# Tuning an antibody Fv against a RidA family protein

The most distinctive residue at this site on the target, a RidA family protein, is a loop leucine. It offers the starting antibody Fv both a hydrophobic side chain and a backbone that hydrogen-bonds to CDR-H3.

Target sequence: MEKKKISHPDRDSAFETGAYSDAVFVGGMLFVSGQASVDFKQSKFILGSIEEETEQTLQNIKAIVENAGATMDQVVKCTVHLADIADFDRFNTVYGRYFTNIRPARTTVQSVLAEGIKVEIDCIVYKG

Starting Fv: VH: EVQLVESGGGLVQPGGSLRLSCAASGFTFSSSSMNWVRQAPGKGLEWVGEILILYFEYTTHYAESVKGRFTISRDDSKNSLYLQMNSLKTEDTAVYYCARLSTVRRISSDIPEEENPWGQGTTVTVSS VL: DIVMTQTPLSLSVTPGQPASISCKSSQSLVSSNGFTYLNWVLQKPGQSPQRLIYEASNRASGVPDRFSGSGSGTDFTLKISRVEAEDVGVYYCMQDYSLYTFGQGTKLEIK

Backbone model:
């Protein structure tokens, strides 16, 4: 099966990807790298409350997913990394707005995250 | 507290080379994209180039007027920013500032605004 | 490249009177995330530049409330409600939407 690179639509063309892709499509599946609250126009983080960062992170995932020709309803798995597990309920309120049909399988853990961000999420999409 | 200090300016003949340094203190240098800006005598500000953080692969961008002649680098372990200037021209005569032109974006009033520090500048004179 | 055009390029103001500076960009400075990538910078005589306004309308820390920024899209304005002697210098708009571009500068002098 041939892999296809999918990028965030706002990624600056002058910024070459390093040791990873924003997403990889193969075999009807889209594997989305961990996303965070990033302004791709300036290649900078957007810091805020856990709610605000979750919103930005999920919008970045949505943009990648849609750029692959899929929809958020086709997300089947998410892995969620929180800088502070005490933020779980507040995170979960925002997350729940993005998945209103059959919700993805999910793991949520506490992790040390880069650059003062509060949340990072990867996901798997089944497009078929 | 937040401070940027440029050094390495001087008199150089056309076609020569010069290396500018910028020492940073009072903020987390490794988390900041950094810029060089210049100002020719009696003229306005001109952006020279930027270097991003490690998360964005230390990507550099340059103004067309210096592309191919100037190279920006950084050493996060020394909190230092550098500008290597080659093939210098008389029109490169200017005060050179290092600066943090754009900070991490904030979307909550609960997150403190970061400063946009500029150094005092170092003078480069390109003359026979 | 995004071109930033300031008007006027020079302004002479009686102390206590208002001042207004216009900045126009060659394309919209608003991204899909809703941020506006327009800044105002002041360079006082003999000094390094300092930020006055970020995101079109937010005053930087320590900037007096007589300074205000407005505008969206491609048209932006910096206003000084009552000019004081310490306000002399060159005012630049700067976009940070795609790389960085400064306007030509507006020199403000006291009459």
């Amino acid at each position: 099966m041939e892999k296809k690179k999918i990028s965030h639509p706002d990624r600056d063309s002058a910024f070459e990807t390093g040791a990873y892709s924003d997403a990889v499509f193969v075999g009807g599946m889209l594997f989305v790298s961990g996303q965070a609250s990033v302004d791709f126009k300036q290649s900078k983080f957007i810091l805020g409350s856990i709610e605000e960062e979750t919103e930005q992170t999920l919008q970045n995932i949505k943009a990648i997913v849609e750029n692959a020709g899929a929809t958020m309803d086709q997300v089947v798995k998410c892995t969620v990394h929180l800088a502070d597990i005490a933020d779980f309920d507040r995170f979960n309120t925002v997350y729940g707005r993005y998945f209103t049909n059959i919700r993805p399988a999910r793991t949520t853990v506490q992790s040390v995250l880069a650059e003062g961000i509060k949340v990072e999420i990867d996901c798997i999409v089944y497009k078929g | 507290e937040v401070q940027l200090v440029e050094s390495g300016g001087g008199l150089v003949q056309p076609g020569g080379s010069l290396r500018l340094s910028c020492a940073a203190s009072g903020f987390t240098f490794s988390s900041s994209s950094m810029n060089w800006v210049r100002q020719a005598p009696g003229k306005g500000l001109e952006w020279v180039g930027e270097i991003l953080i490690l998360y964005f692969e230390y990507t550099t961008h340059y103004a067309e007027s210096v592309k191919g002649r100037f190279t920006i680098s950084r050493d996060d372990s020394k909190n230092s920013l550098y500008l290597q200037m080659n093939s210098l021209k008389t029109e490169d005569t200017a005060v050179y500032y290092c600066a943090r032109l754009s900070t991490v974006r904030r979307i909550s009033s609960d997150i403190p605004e970061e400063e946009n520090p500029w150094g005092q500048g170092t003078t480069v004179t390109v003359s026979s | 490249d995004i071109v930033m055009t300031q008007t006027p390029l020079s302004l002479s103001v009686t102390p206590g009177q208002p001042a207004s500076i216009s900045c126009k960009s060659s394309q919209s400075l608003v991204s899909s995330n809703g941020f506006t990538y327009l800044n105002w910078v002041l360079q006082k005589p003999g000094q390094s530049p300092q930020r006055l306004i970020y995101e079109a309308s937010n005053r930087a820390s320590g900037v007096p409330d007589r300074f205000s920024g407005s505008g969206s899209g491609t048209d932006f304005t910096l206003k000084i409600s009552r000019v004081e002697a310490e306000d002399v210098g060159v005012y630049y708009c700067m976009q940070d939407y795609s790389l960085y571009t400064f306007g030509q500068g507006t020199k403000l002098e006291i009459k």

All structures and binding effects here come from computation, and none is an experimental result. Numbering is sequential along each chain and follows no antibody scheme. Binder residues are labelled VH or VL, and unlabelled residues belong to the target.

## 1. VH S33I + VL Y37R

This candidate is inferior to the starting design by the score. VL Tyr37 hydrogen-bonds to Asp39 and rests against Gln42, while VH Ser33 grazes Lys44. Arginine might seem a natural partner for Asp39, but the variant cannot be placed reliably, so contacts cannot explain the loss. The start remains the running best.

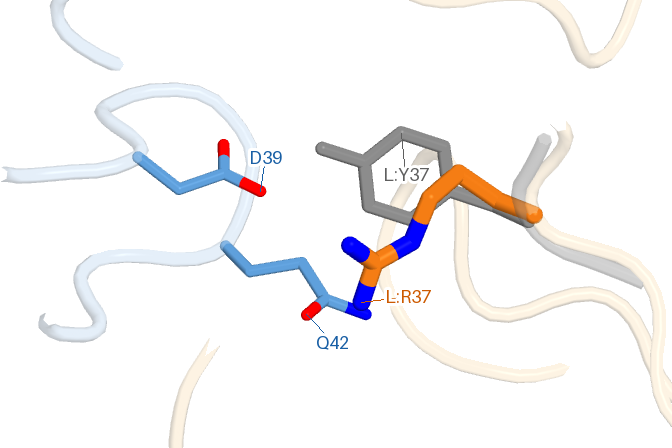
VL Y37R is laid onto the earlier pose near Asp39 and Gln42, with the old side chain gray, the new one orange and target residues blue. Throughout, dashed lines are the polar contacts of just the one model drawn; the text goes by what most predictions agree on, which may be fewer bonds.

## 2. VH S33D + VH I107K

Together these substitutions are predicted to stabilize the complex, and both carry forward. VH Asp33 turns a marginal contact with Lys44 into a salt bridge. VH Lys107 keeps the isoleucine's backbone bond to Leu47 and its packing against Ile46 and Glu52, but loses Gln56. Elsewhere, VL Asn33 gains a hydrogen bond to Asp39. The salt bridge is a plausible source of the gain, though neither substitution is tested alone.

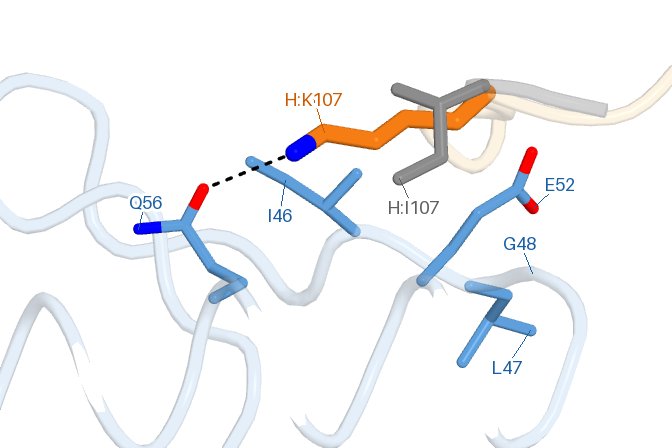
VH I107K is shown with Ile46, Leu47, Gly48, Glu52 and Gln56.

## 3. VH K107F + VH N116A

Superior by the score, this pair becomes the running best. In CDR-H3, VH Phe107 retains the lysine's contacts and adds Gly48 and Gln56, suggesting that a broad ring suits this junction of target loop and helix. The VL Asn33 bond to Asp39 disappears. VH position 116 has no lasting target contact before or after, but could still contribute indirectly.

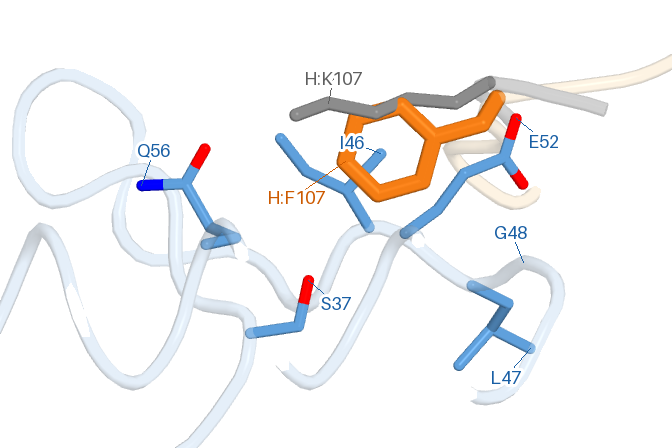
VH K107F appears among Ile46, Leu47, Gly48, Glu52 and Gln56.

## 4. VH E114P

The proline is predicted to stabilize the complex and joins the running best. Neither residue at this CDR-H3 position steadily touches the target, so contacts offer no explanation. Proline restricts backbone motion and may help hold the loop in its bound shape; removing a negative charge could also matter.

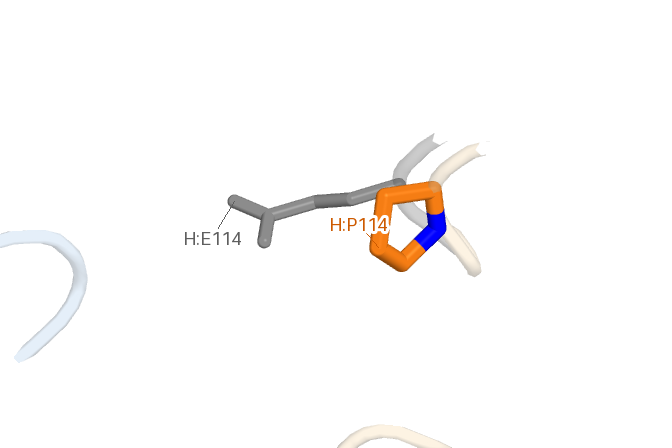
VH E114P is shown with no target residue close enough to draw.

## 5. VH T28Q + VH Y55F

By the score, this candidate is inferior to the running best. VH Gln28 loses the threonine's faint contact with Glu115. In CDR-H2, VH Phe55 keeps Val38 and Phe45 and adds Ala36 and Glu120. However, VH Phe56 leaves Val38, Ser43 and Lys44 as VH Leu54 moves in. Removing the hydroxyl may encourage a less favorable seating of the loop.

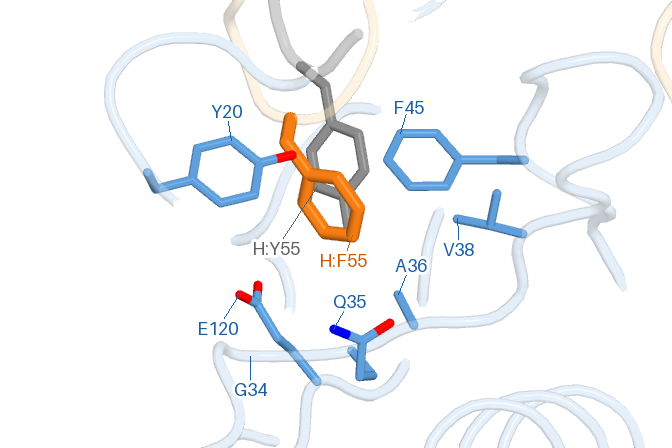
VH Y55F is drawn with nearby residues including Ala36, Val38, Phe45 and Glu120.

## 6. VH F56Y + VH S102Y

These tyrosines are predicted to destabilize the complex substantially. VH Phe56 lies across Val38, Ser43, Lys44 and Phe45, whereas VH Tyr56 keeps only Ser43, hydrogen-bonding to its backbone. VH Tyr102 presses against Lys44, which the serine only skims, and VH Arg105 loses its bond to Gln42. One new hydrogen bond may be poor payment for the lost packing, although added bulk in CDR-H3 could also be responsible.

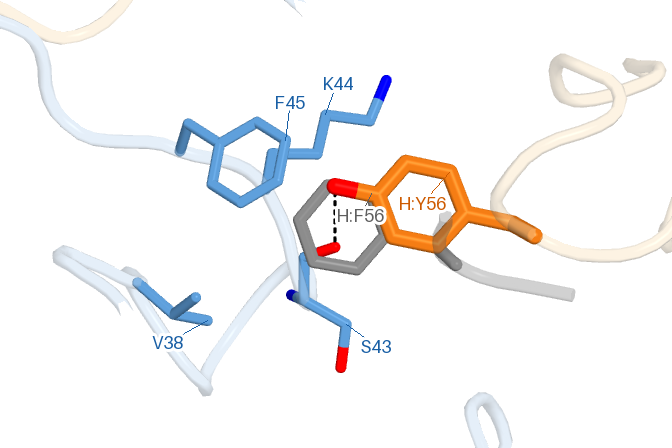
VH F56Y is shown beside Val38, Ser43, Lys44 and Phe45.

## 7. VH R105Y + VH F107M

The result is far inferior by the score. Both positions keep their backbone bonds to Leu47, which points toward the side chains. VH Tyr105 removes a positive charge near Lys44, but sacrifices the arginine's hydrogen bond to Gln42 and contact with Ile46. VH Met107 gives up Gly48 and Gln56. Any relief of charge repulsion appears to be outweighed.

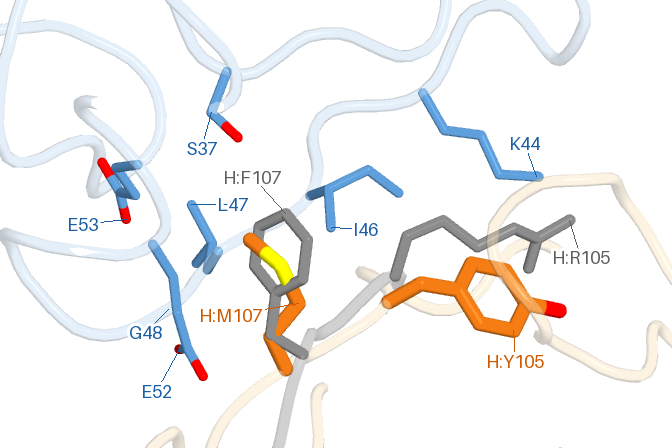
VH R105Y + VH F107M appear with residues including Lys44, Ile46, Leu47, Gly48 and Glu52.

## 8. VH F107R + VH I111E

This pair is predicted to destabilize the complex strongly. VH Arg107 touches Ile46 and Glu52 without forming a salt bridge, and loses Gly48 and Gln56. VH Glu111 abandons the isoleucine's packing against Leu47 and Gly48, and the VH Arg105 bond to Gln42 also goes. Charged groups probably gain too little here to repay the cost of shedding water.

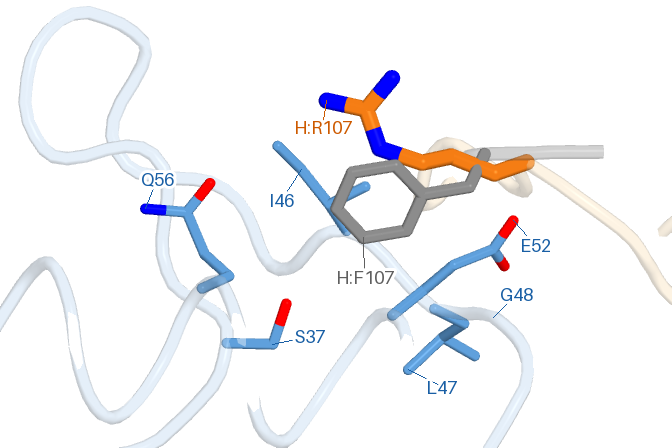
VH F107R is pictured near Ile46, Leu47, Gly48, Glu52 and Gln56.

## 9. VH E57W

Tryptophan is far inferior to the running best by the score. In CDR-H2, VH Glu57 fits against Thr17, Gly18 and Tyr20. The large indole may not fit so close to that loop, or the carboxylate may be useful. With no dependable pose for the variant, both ideas remain guesses.

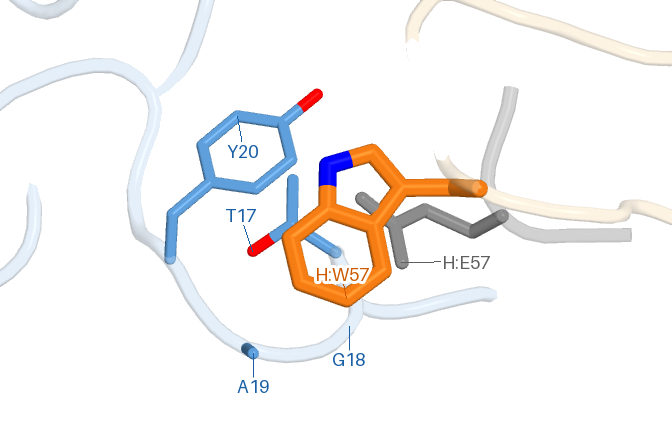
VH E57W is overlaid on the earlier pose beside Thr17, Gly18, Ala19 and Tyr20.

## 10. VH L52R + VH R106L

The combination is predicted to destabilize the complex. Where VH Leu52 only brushes Ser43, arginine hydrogen-bonds to its backbone but brings positive charge close to Lys44. VH Tyr55 and VH Phe56 both lose Val38. VH position 106 stays at the fringe of Ile46 and Leu47, so repulsion and disturbed CDR-H2 packing are the more visible suspects.

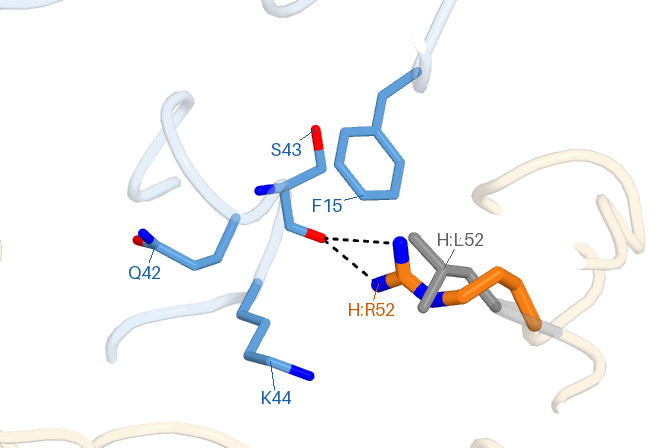
VH L52R is shown with Phe15, Gln42, Ser43 and Lys44.

## 11. VH F56R + VL S98I

This candidate comes out inferior by the score. VH Arg56 holds none of the phenylalanine's contacts, while VL position 98 has no persistent contact in either form. VH Leu54 takes over Val38, Ser43 and Phe45, perhaps compensating in part and suggesting that this patch prefers a nonpolar partner.

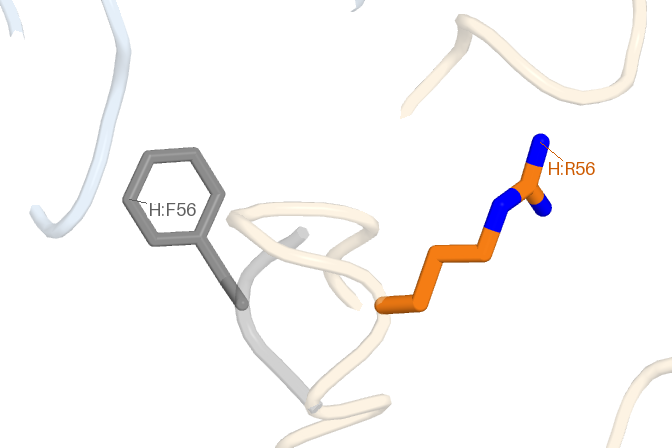
VH F56R is shown with the old binder laid onto the new pose and no target residue near enough to draw.

## 12. VH I111T

The score is essentially unchanged, and the running best keeps its isoleucine. The smaller VH Thr111 only grazes Leu47 and Gly48, while VH Phe107 shifts its packing from Gly48 to Leu47. Close hydrophobic contact at VH position 111 therefore seems dispensable.

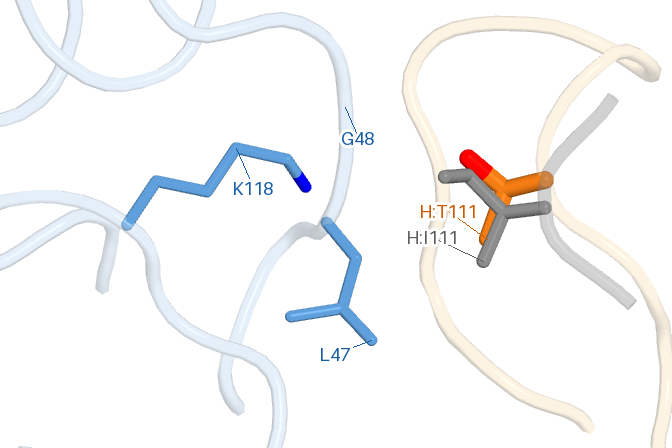
VH I111T appears beside Leu47, Gly48 and Lys118.

## 13. VH T28N + VH F56I

These substitutions are predicted to destabilize the complex markedly. VH Asn28 loses the light touch on Glu115. VH Ile56 leaves the phenylalanine's patch and just reaches Ala114, while VH Arg105 loses its bond to Gln42. Hydrophobicity alone may be insufficient, since a branched side chain cannot reproduce a flat ring.

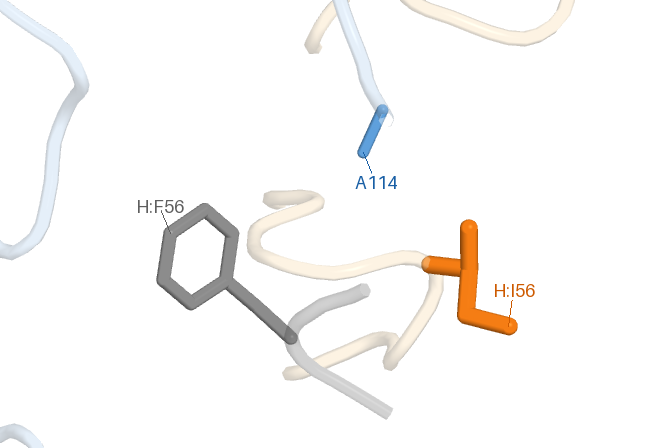
VH F56I is drawn near Ala114, with the old binder laid onto the new pose.

## 14. VH F107I + VL Y97Q

By the score, the pair is inferior by a wide margin. It removes the VH Phe107 ring and alters VL Tyr97 in CDR-L3, whose backbone hydrogen-bonds to Gln42. Glutamine could in principle keep that bond, but the modelled pose is too uncertain to show what survives or which substitution is responsible.

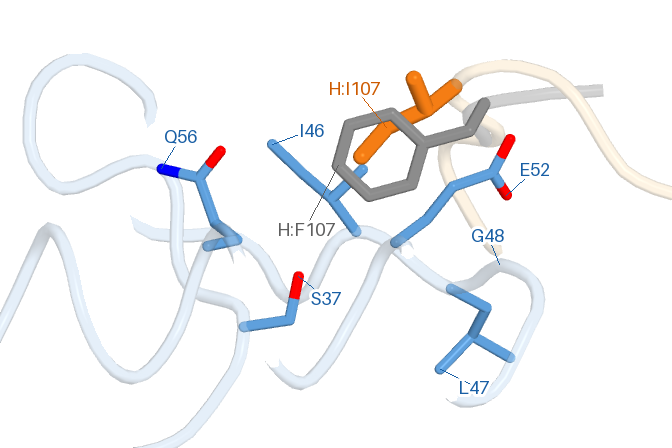
VH F107I is shown with Ile46, Leu47, Gly48, Glu52 and Gln56.

## 15. VH R105K + VH F107I

This candidate is predicted to destabilize the complex greatly. VH Lys105 preserves the charge and the Ile46 contact, but loses the Gln42 hydrogen bond and Lys44 packing. VH Ile107 lacks the ring's contacts with Gly48 and Gln56. Both backbone bonds to Leu47 persist, so side-chain shape and reach probably make the difference.

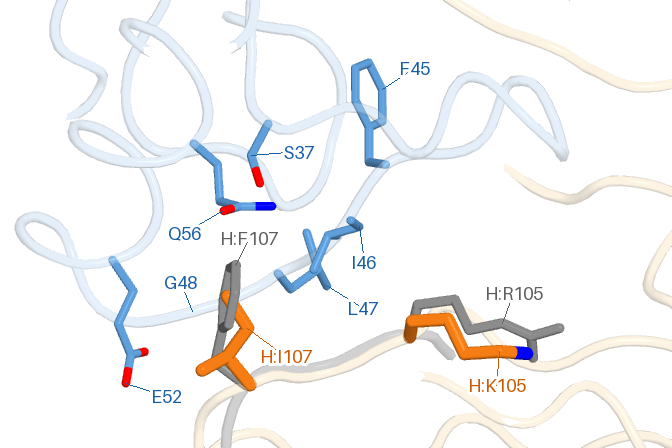
VH R105K + VH F107I appear with residues including Phe45, Ile46, Leu47, Glu52 and Gln56.

## The overall best

Candidate 4 is the best design, carrying VH S33D + I107F + E114P + N116A with VL unchanged. It is far superior to the start by the score, and its interface is predicted with confidence.

Final Fv: VH: EVQLVESGGGLVQPGGSLRLSCAASGFTFSSSDMNWVRQAPGKGLEWVGEILILYFEYTTHYAESVKGRFTISRDDSKNSLYLQMNSLKTEDTAVYYCARLSTVRRFSSDIPEPEAPWGQGTTVTVSS VL: DIVMTQTPLSLSVTPGQPASISCKSSQSLVSSNGFTYLNWVLQKPGQSPQRLIYEASNRASGVPDRFSGSGSGTDFTLKISRVEAEDVGVYYCMQDYSLYTFGQGTKLEIK

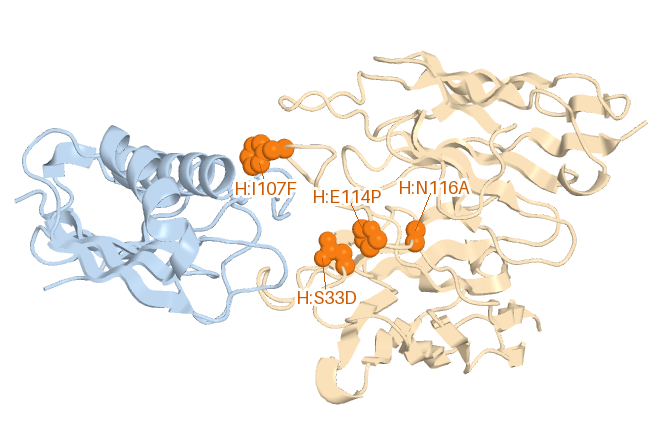
The whole final complex shows the target in pale blue, the binder in pale orange and side chains that differ from the start as orange spheres.

## What this target wants

The predictions favor a binder built around the target loop from Gln42 to Gly48. CDR-H3 pairs with the Leu47 backbone, with arginine at VH position 105 reaching Gln42 and phenylalanine at VH position 107 covering Ile46, Gly48, Glu52 and Gln56. Aspartate at VH position 33 complements Lys44, and phenylalanine at VH position 56 spans Val38 and Ser43 through Phe45. These preferences are inferred from paired substitutions. Single substitutions support proline at VH position 114 and suggest that VH position 111 tolerates threonine.

The predictions disfavor tryptophan in place of VH Glu57 and, less directly, extra positive charge near Lys44 or replacement of VH Phe56, VH Arg105 or VH Phe107. Even conservative swaps at those positions lose modelled contacts, so weigh any new hydrogen bond against the packing it displaces.